# Nanobody design against the antitoxin RelB

The target is the bacterial addiction module antitoxin RelB, possibly a single domain of it.

Target sequence: MAVTFTVRYHSKVVADDIPALSPTWKERVRGAVESKLTLTPENYGKPLRQSLHGYRKLRVGDYRVVFRIERETVYVLAILHRSVVYKKAEERVKGKTF

Starting nanobody: QVQLQESGGGLVQAGGSLRLSCAASGSTYGIIYMGWYRQAPGKEREQVAGIRSNGITNYADSVKGRFTISRDNDTVYLQMNSLKPEDTAVYYCAAERPVGPWSDRVIRYWGQGTQVTVSS

Computed backbone of the complex, before any changes:
């Protein structure tokens, strides 16, 4: 029996990251999140270090999905271009609200 | 469910200033836009100013240079300078949130409105 993980998004992912994606990238990133992170999220993404310890980074083209797994929930911290994702994710982990 | 509470309306002489405030409370997760609309008697409600979560602002042509929108956390402010009788209206705060994380559609929430009256 397969376990389905619930995906929850950081407030800035909903308010900033997703709206900034082009329609094409929105479709591609959504597909990756829903196909890979809802079933076996442990099999995806590279573990992150230091301030982002406990988080993983999934590559989708030029974009990165930074997430963590807690029980049966995936918490998405950031969906950002590879050039800015690390710095902005670090800022968010210190802030508020999933 | 987002609750919006406006304050700062009132009666002012032409050329005067007022500052409106709108505090958002409740489930404020994911709000992408907050702004001000106004409705004068017999007219349609019109957008006045808005501010997106990333800080980008927009203004109606009729208020540019006179009104300034700003945000502090879940509260937005509208500084209204050089007020004219034509600015007389009920001012409504609005907030928008996507229907879902990936949706292009938004849910819009309204405040109760605050009266601004500019006398000659």
């Amino acid at each position: 029996m397969a376990v389905t993980f619930t995906v929850r998004y950081h407030s800035k992912v909903v308010a900033d990251d997703i709206p900034a994606l082009s329609p094409t990238w929105k479709e591609r990133v959504r597909g990756a999140v829903e196909s890979k992170l809802t079933l076996t999220p442990e099999n995806y993404g590279k573990p992150l270090r230091q301030s982002l310890h406990g988080y993983r980074k999934l590559r989708v083209g030029d974009y990165r999905v930074v997430f963590r797994i807690e029980r049966e929930t995936v918490y998405v911290l950031a969906i950002l271009h590879r050039s800015v994702v690390y710095k902005k994710a670090e800022e968010r982990v210190k802030g508020k609200t999933f | 469910q987002v609750q919006l509470q406006e304050s700062g309306g009132g009666l002012v002489q032409a050329g005067g200033s007022l500052r409106l405030s709108c505090a958002a409370s409740g489930s404020t997760y994911g709000i992408i836009y907050m702004g001000w609309y106004r409705q004068a008697p017999g007219k349609e409600r019109e957008q006045v100013a808005g501010i997106r979560s990333n800080g980008i602002t927009n203004y109606a042509d009729s208020v540019k240079g006179r009104f300034t929108i700003s945000r502090d956390n879940d509260t937005v402010y509208l500084q209204m300078n050089s007020l004219k009788p034509e600015d007389t209206a009920v001012y409504y705060c609005a907030a928008e949130r996507p229907v879902g994380p990936w949706s292009d559609r938004v849910i819009r929430y309204w405040g109760q409105g605050t009266q601004v009256t500019v006398s000659s």

The site centres on the target's strand residue Tyr9, the loop at His10 and a helical stretch from Ser11 to Ala20. A second helix supplies Lys26, Val29 and Arg30, and another strand adds Ile79.

Numbering is sequential along each chain, with no antibody scheme, and substituted residues are always the nanobody's. All structures and all effects on binding are computed predictions, not measurements.

## 1. Tyr29→Ile

In CDR1, Tyr29 hydrogen-bonds to the backbone of target Tyr9 and packs against Tyr9, Ser11 and Val14. With isoleucine here, predicted binding is weaker. Only the Ser11 contact survives, probably because the shorter, branched side chain has neither the ring's reach nor its hydroxyl.

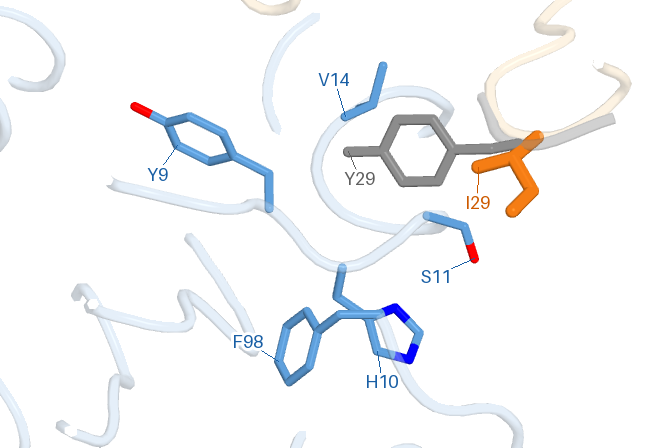
Tyr29→Ile beside target Tyr9, Ser11 and Val14, with the old side chain gray, the new one orange and target residues blue. These views use one predicted model apiece and draw its polar contacts as dashes; the description keeps to bonds found in a majority of the models.

## 2. Tyr29→Phe

This substitution keeps the ring that lies against target Ser11 and Val14 but removes the hydroxyl. The modelled interaction gets weaker. Phe29 packs on the target's His10, Ser11 and Val14 and loses Tyr9 altogether, suggesting that the hydroxyl anchors the ring there.

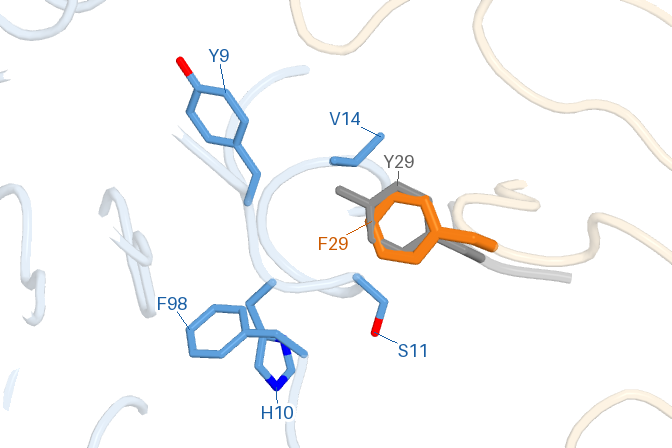
Tyr29→Phe with target Tyr9, His10, Ser11 and Val14.

## 3. Tyr29→Arg, Ser53→Asp, Pro101→Ala

Tyr29 and CDR3's Pro101 both rest on target Tyr9 and Val14, while CDR2's Ser53 hydrogen-bonds to target Asp16 and the Ala15 backbone. Replacing all three brings a large predicted loss. No reliable binding arrangement emerges, and the damage cannot be assigned to one substitution.

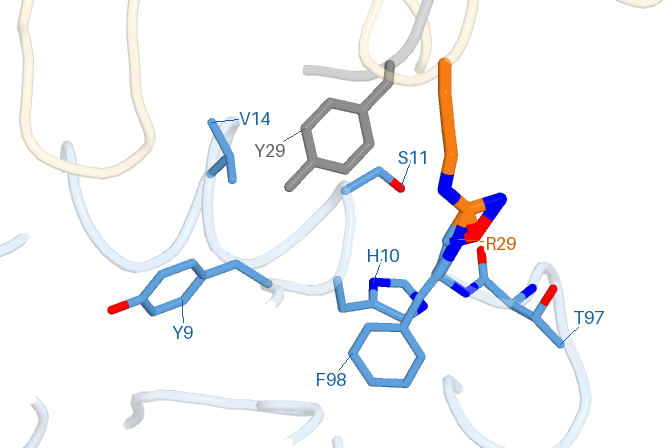
Tyr29→Arg near target Tyr9, Ser11 and Val14.

## 4. Ile32→Val

Ile32 in CDR1 packs against target Ala15, and valine is one carbon smaller. Predicted binding is stronger, making this the best design so far, and Val32 is carried forward. The Ala15 contact remains. Less bulk may fit better against the helix, although the contacts alone do not explain the gain.

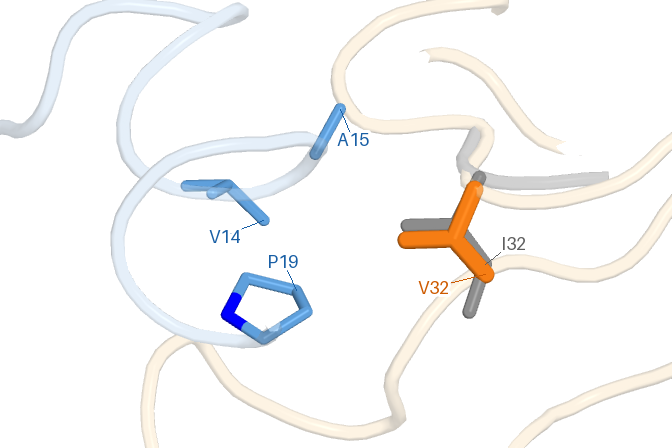
Ile32→Val with target Val14, Ala15 and Pro19.

## 5. Tyr29→Gly, Val32→Trp, Pro98→Ile

These positions line the target's first helix: Tyr29 at Ser11 and Val14, Val32 at Ala15, and CDR3's Pro98 at Val14. The variant is expected to be a much weaker binder, and its placement is uncertain. Losing the tyrosine, crowding Ala15 or loosening CDR3 could each contribute.

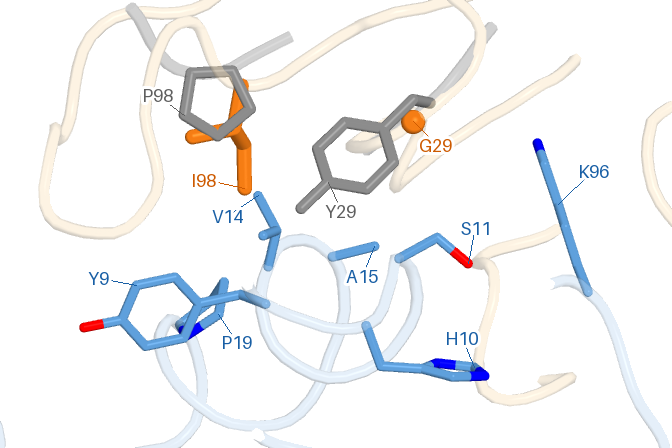
Tyr29→Gly and Pro98→Ile around target Tyr9, Ser11, Val14 and Ala15.

## 6. Tyr29→Asn

A short amide replaces the ring that spans target Tyr9, Ser11 and Val14. The result is a predicted loss. Asn29 touches target Ser11 and hydrogen-bonds to its backbone, but the nanobody's Gly30 loses its own bond to Ser11. The new bond apparently cannot make up for that and the missing tyrosine contacts.

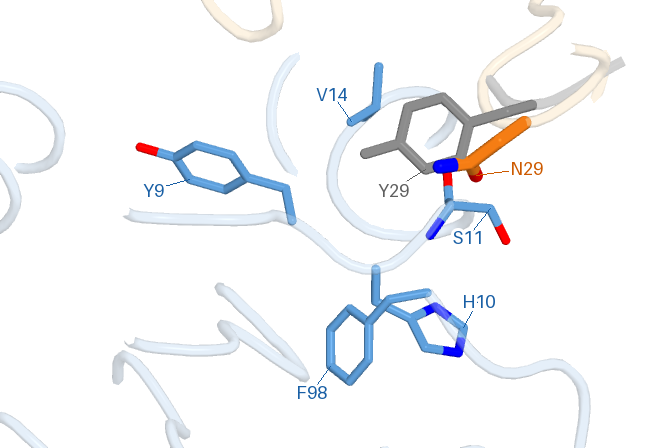
Tyr29→Asn beside target Tyr9, Ser11 and Val14.

## 7. Ser53→Asp

Ser53, hydrogen-bonded to target Asp16 and the Ala15 backbone, takes on a negative charge. This is predicted to diminish binding sharply, leaving no dependable model of the complex. Aspartate probably repels Asp16 and cannot donate a hydrogen bond as serine does. This substitution alone could account for the result of step 3.

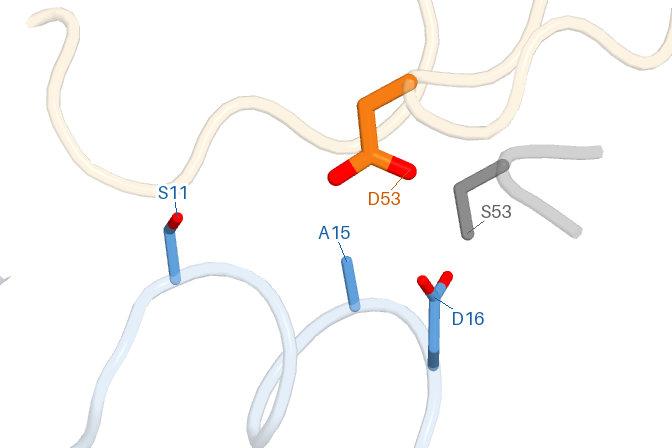
Ser53→Asp with target Ser11, Ala15 and Asp16.

## 8. Ser53→Leu, Pro98→Phe, Trp102→Asp

Ser53 meets target Ala15 and Asp16, and Pro98 meets Val14. Trp102 in CDR3 hydrogen-bonds to target Tyr9 and nestles among Tyr9, Ile18, Lys26, Val29, Arg30 and Ile79. Predicted binding is far weaker, with no settled position for the nanobody. Putting a small charged group in that largely nonpolar pocket is a likely cause, though it is not tested separately.

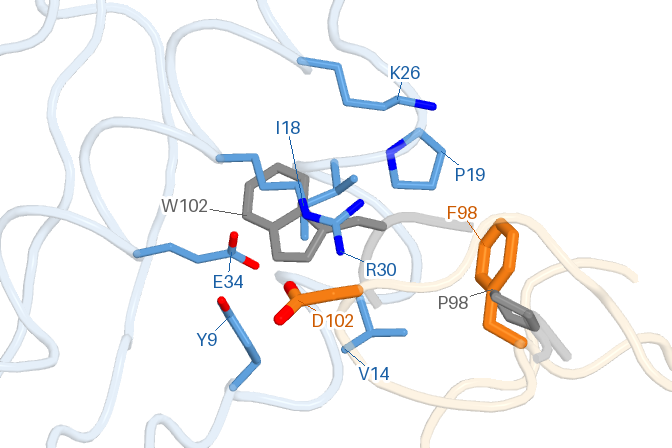
Trp102→Asp and Pro98→Phe, laid onto the earlier design's pose, near target Tyr9, Val14, Ile18 and Arg30.

## 9. Gly30→Ile

Gly30 in CDR1 hydrogen-bonds to target Ser11 through its backbone. Giving it a branched side chain makes the modelled interaction weaker. Ile30 packs on the target's Ser11, Val14 and Ala15, but the backbone bond disappears. The nanobody's Tyr29 also loses its hydrogen bond and its packing on Ser11 and Val14, so the added bulk seems to displace a more valuable neighbour.

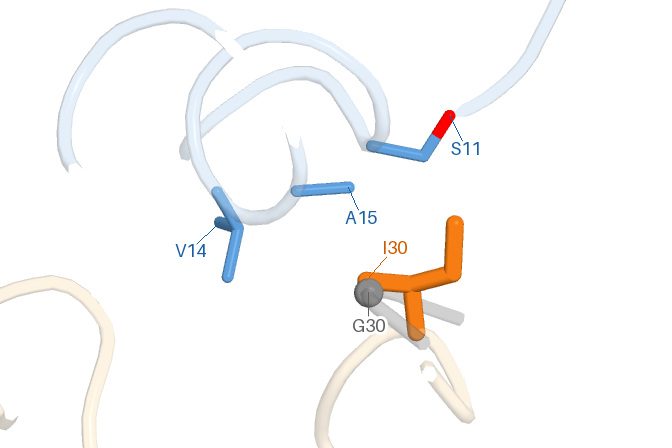
Gly30→Ile with target Ser11, Val14 and Ala15.

## 10. Asn54→Arg, Gly100→Ser, Val106→Thr

Asn54 in CDR2 only grazes target Asp16, and CDR3's Gly100 and Val106 make no lasting contact. Together the substitutions give a predicted gain, and all three enter the best design so far.

Arg54 brushes target Asp16 and Ala20, while Ser100 and Thr106 still form no stable contact. A positive charge near Asp16 or a steadier CDR3 might help, but the contacts offer no clear explanation.

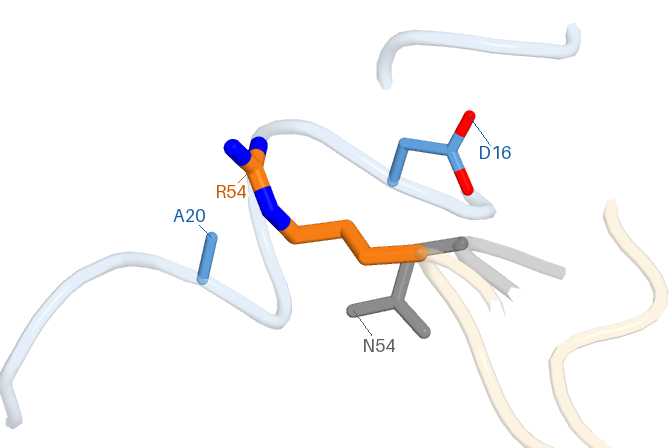
Asn54→Arg near target Asp16 and Ala20.

## 11. Trp102→Ile

Trp102 fills the pocket around target Tyr9, Ile18, Val29 and Ile79, and isoleucine keeps the position hydrophobic. The predicted loss is large, and the nanobody can no longer be placed with confidence. Hydrophobicity alone seems insufficient without the broad indole ring and its hydrogen bond to Tyr9.

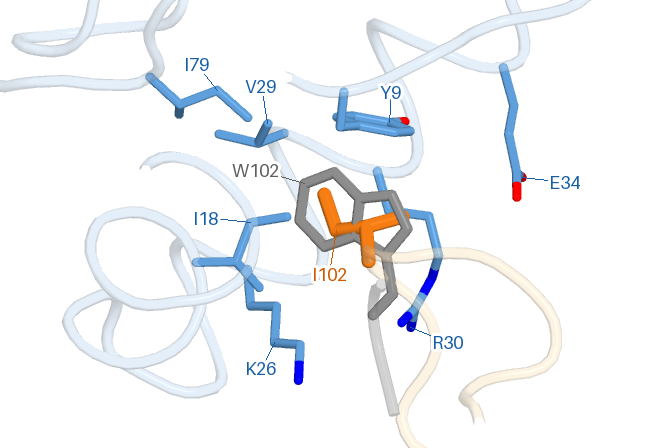
Trp102→Ile among target Tyr9, Ile18, Lys26, Val29, Arg30 and Ile79.

## 12. Tyr29→Ile

The substitution from step 1 returns in the current background, where Tyr29 bonds to the target's Tyr9 backbone and packs on Ser11 and Val14. The modelled interaction gets much weaker. Ile29 again reaches only Ser11, and the intervening changes evidently do not compensate.

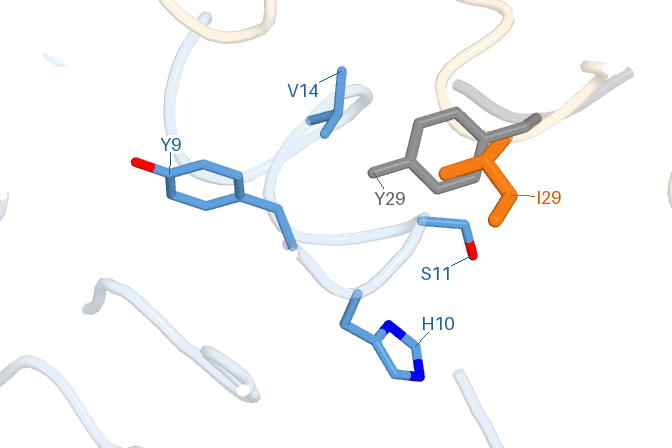
Tyr29→Ile with target Tyr9, His10, Ser11 and Val14.

## 13. Trp102→Gly

Glycine removes the whole side chain that bonds to target Tyr9 and packs between the two helices. This variant is expected to be a far weaker binder, and no trustworthy arrangement is found. As in step 11, the likely problem is an unfilled pocket, perhaps compounded here by a more flexible loop.

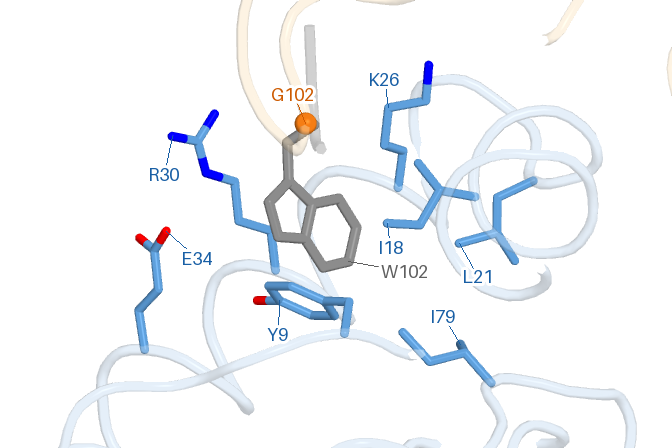
Trp102→Gly, laid onto the earlier design's pose, with target Tyr9, Ile18, Lys26, Arg30 and Ile79.

## 14. Asp104→Ser

Asp104 in CDR3 forms a salt bridge with target Lys26. With serine, predicted binding is essentially unchanged, so the best design so far keeps aspartate. Ser104 makes no persistent target contact. The bridge seems to add little, as is common for charge pairs that compete with water.

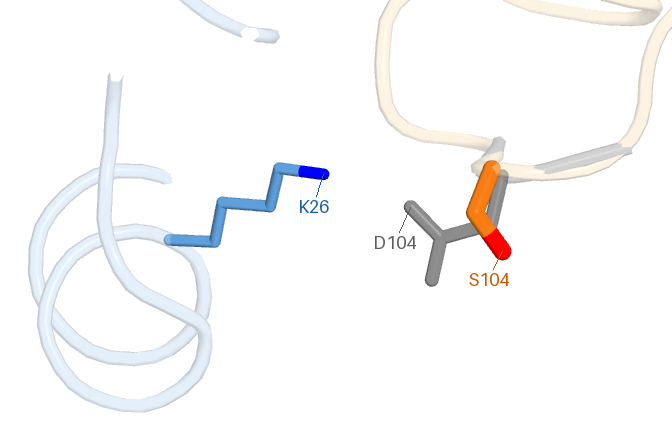
Asp104→Ser beside target Lys26.

## 15. Ser53→Asp, Pro101→Ser, Asp104→Glu

Ser53 now only lightly touches target Ala15 and Asp16. Pro101 rests on target Tyr9 and Val14, and Asp104 pairs with Lys26. The combination is predicted to diminish binding greatly and leaves the docking uncertain. Asp53 had a similar effect alone in step 7, so little can be concluded about the other two substitutions.

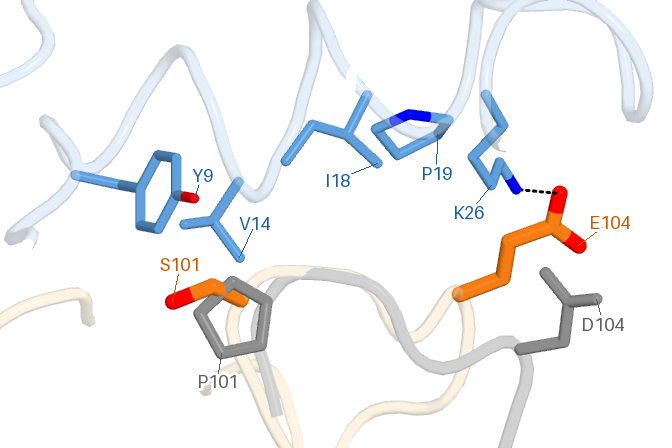
Pro101→Ser and Asp104→Glu near target Tyr9, Val14 and Lys26.

## 16. Val32→Ala, Ser53→Tyr, Arg54→His

Val32 packs on target Ala15, while Ser53 skims Ala15 and Asp16, and Arg54 skims Asp16 and Ala20. The modelled interaction gets stronger, and all three substitutions carry into the best design so far.

Ala32 retains the Ala15 contact. Tyr53 lies against target Asp16, Pro19 and Ala20, and His54 packs on Asp16 and hydrogen-bonds to it through its own backbone. Firmer CDR2 contact plausibly explains the gain, though no substitution can be credited individually.

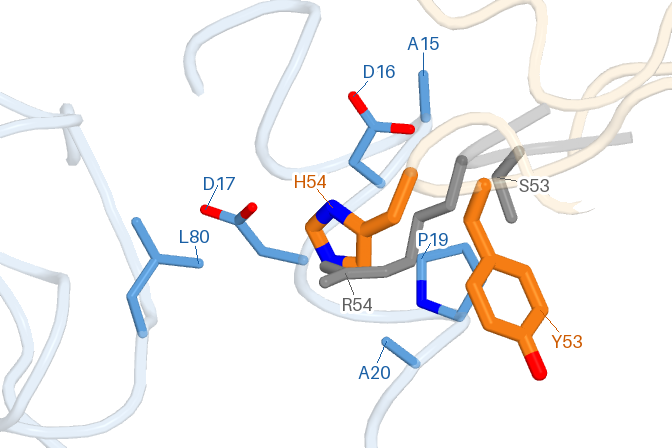
Ser53→Tyr and Arg54→His with target Ala15, Asp16, Pro19 and Ala20.

## 17. Tyr29→Trp

Tyr29 now packs on target Phe98 as well as Tyr9, Ser11 and Val14, and still bonds to the Tyr9 backbone. The larger aromatic brings a steep predicted loss. Trp29 touches only Val14. The nanobody also loses the Gly30 and His54 backbone bonds and Tyr53's contact with target Ala20, suggesting that the bulkier ring shifts both CDR1 and CDR2.

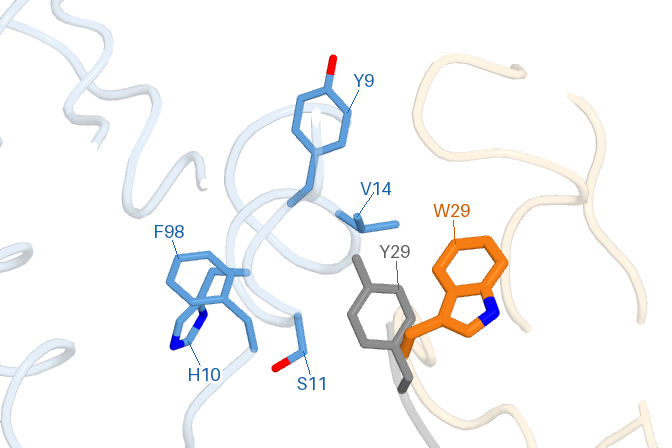
Tyr29→Trp with target Tyr9, Ser11, Val14 and Phe98.

## 18. Tyr29→Asn

Asparagine again replaces Tyr29, whose contacts now run from target Tyr9 to Phe98. Predicted binding is much weaker. Asn29 packs on target Ser11 and bonds to both its backbone and side chain, but reaches nothing else, and His54 loses its bond to target Asp16. Local polar contacts again seem a poor exchange for tyrosine's reach.

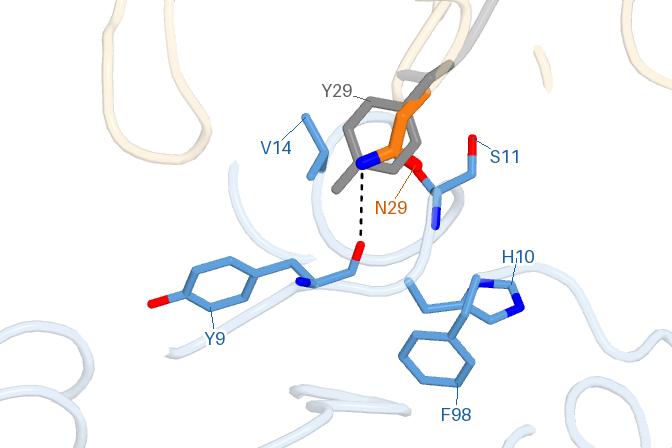
Tyr29→Asn near target Tyr9, Ser11, Val14 and Phe98.

## 19. Tyr29→Leu, His54→Ser, Asp104→Asn

These substitutions alter Tyr29 at target Tyr9, Ser11, Val14 and Phe98, His54 at Asp16, and Asp104 at Lys26. The variant is expected to be a much weaker binder and yields no convincing complex. Earlier steps make the loss of Tyr29 the leading suspect, but the other changes may contribute.

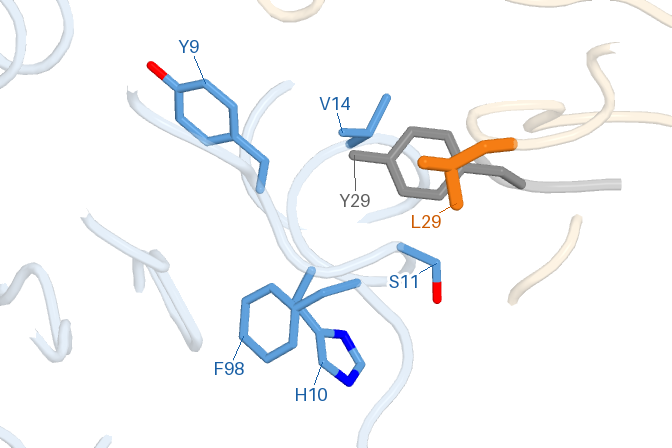
Tyr29→Leu with target Tyr9, Ser11, Val14 and Phe98.

## The final design

The best design overall comes from step 16. Relative to the start, it carries Ile32→Ala, Ser53→Tyr, Asn54→His, Gly100→Ser and Val106→Thr. Its predicted binding is far stronger, and its interface is modelled with confidence.

Final sequence: QVQLQESGGGLVQAGGSLRLSCAASGSTYGIAYMGWYRQAPGKEREQVAGIRYHGITNYADSVKGRFTISRDNDTVYLQMNSLKPEDTAVYYCAAERPVSPWSDRTIRYWGQGTQVTVSS

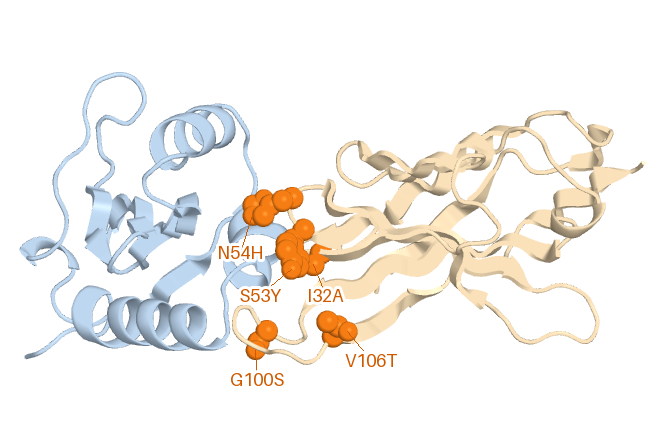
The final complex, with the target pale blue, the nanobody pale orange and side chains that differ from the start as orange spheres.

## What this target wants

The predictions favor two aromatic anchors on the nanobody. Trp102 fills the pocket formed by target Tyr9, Ile18, Lys26, Val29, Arg30 and Ile79 and hydrogen-bonds to Tyr9. Tyr29 combines a ring against target Ser11 and Val14 with a hydroxyl that reaches the Tyr9 backbone. No tested replacement matches either anchor.

Along the target's first helix, the models prefer glycine at nanobody position 30 and a small nonpolar residue at 32. Tyr53 and His54 cover target Asp16 to Ala20, although their benefit is seen only together with Ala32. Pro98 and Pro101 pack on target Val14 and are reasonable to keep, but neither is changed alone. The Asp104 salt bridge appears optional.

The predictions argue against replacing either anchor, adding bulk at position 30, or placing a negative charge at position 53 beside the target's Asp16.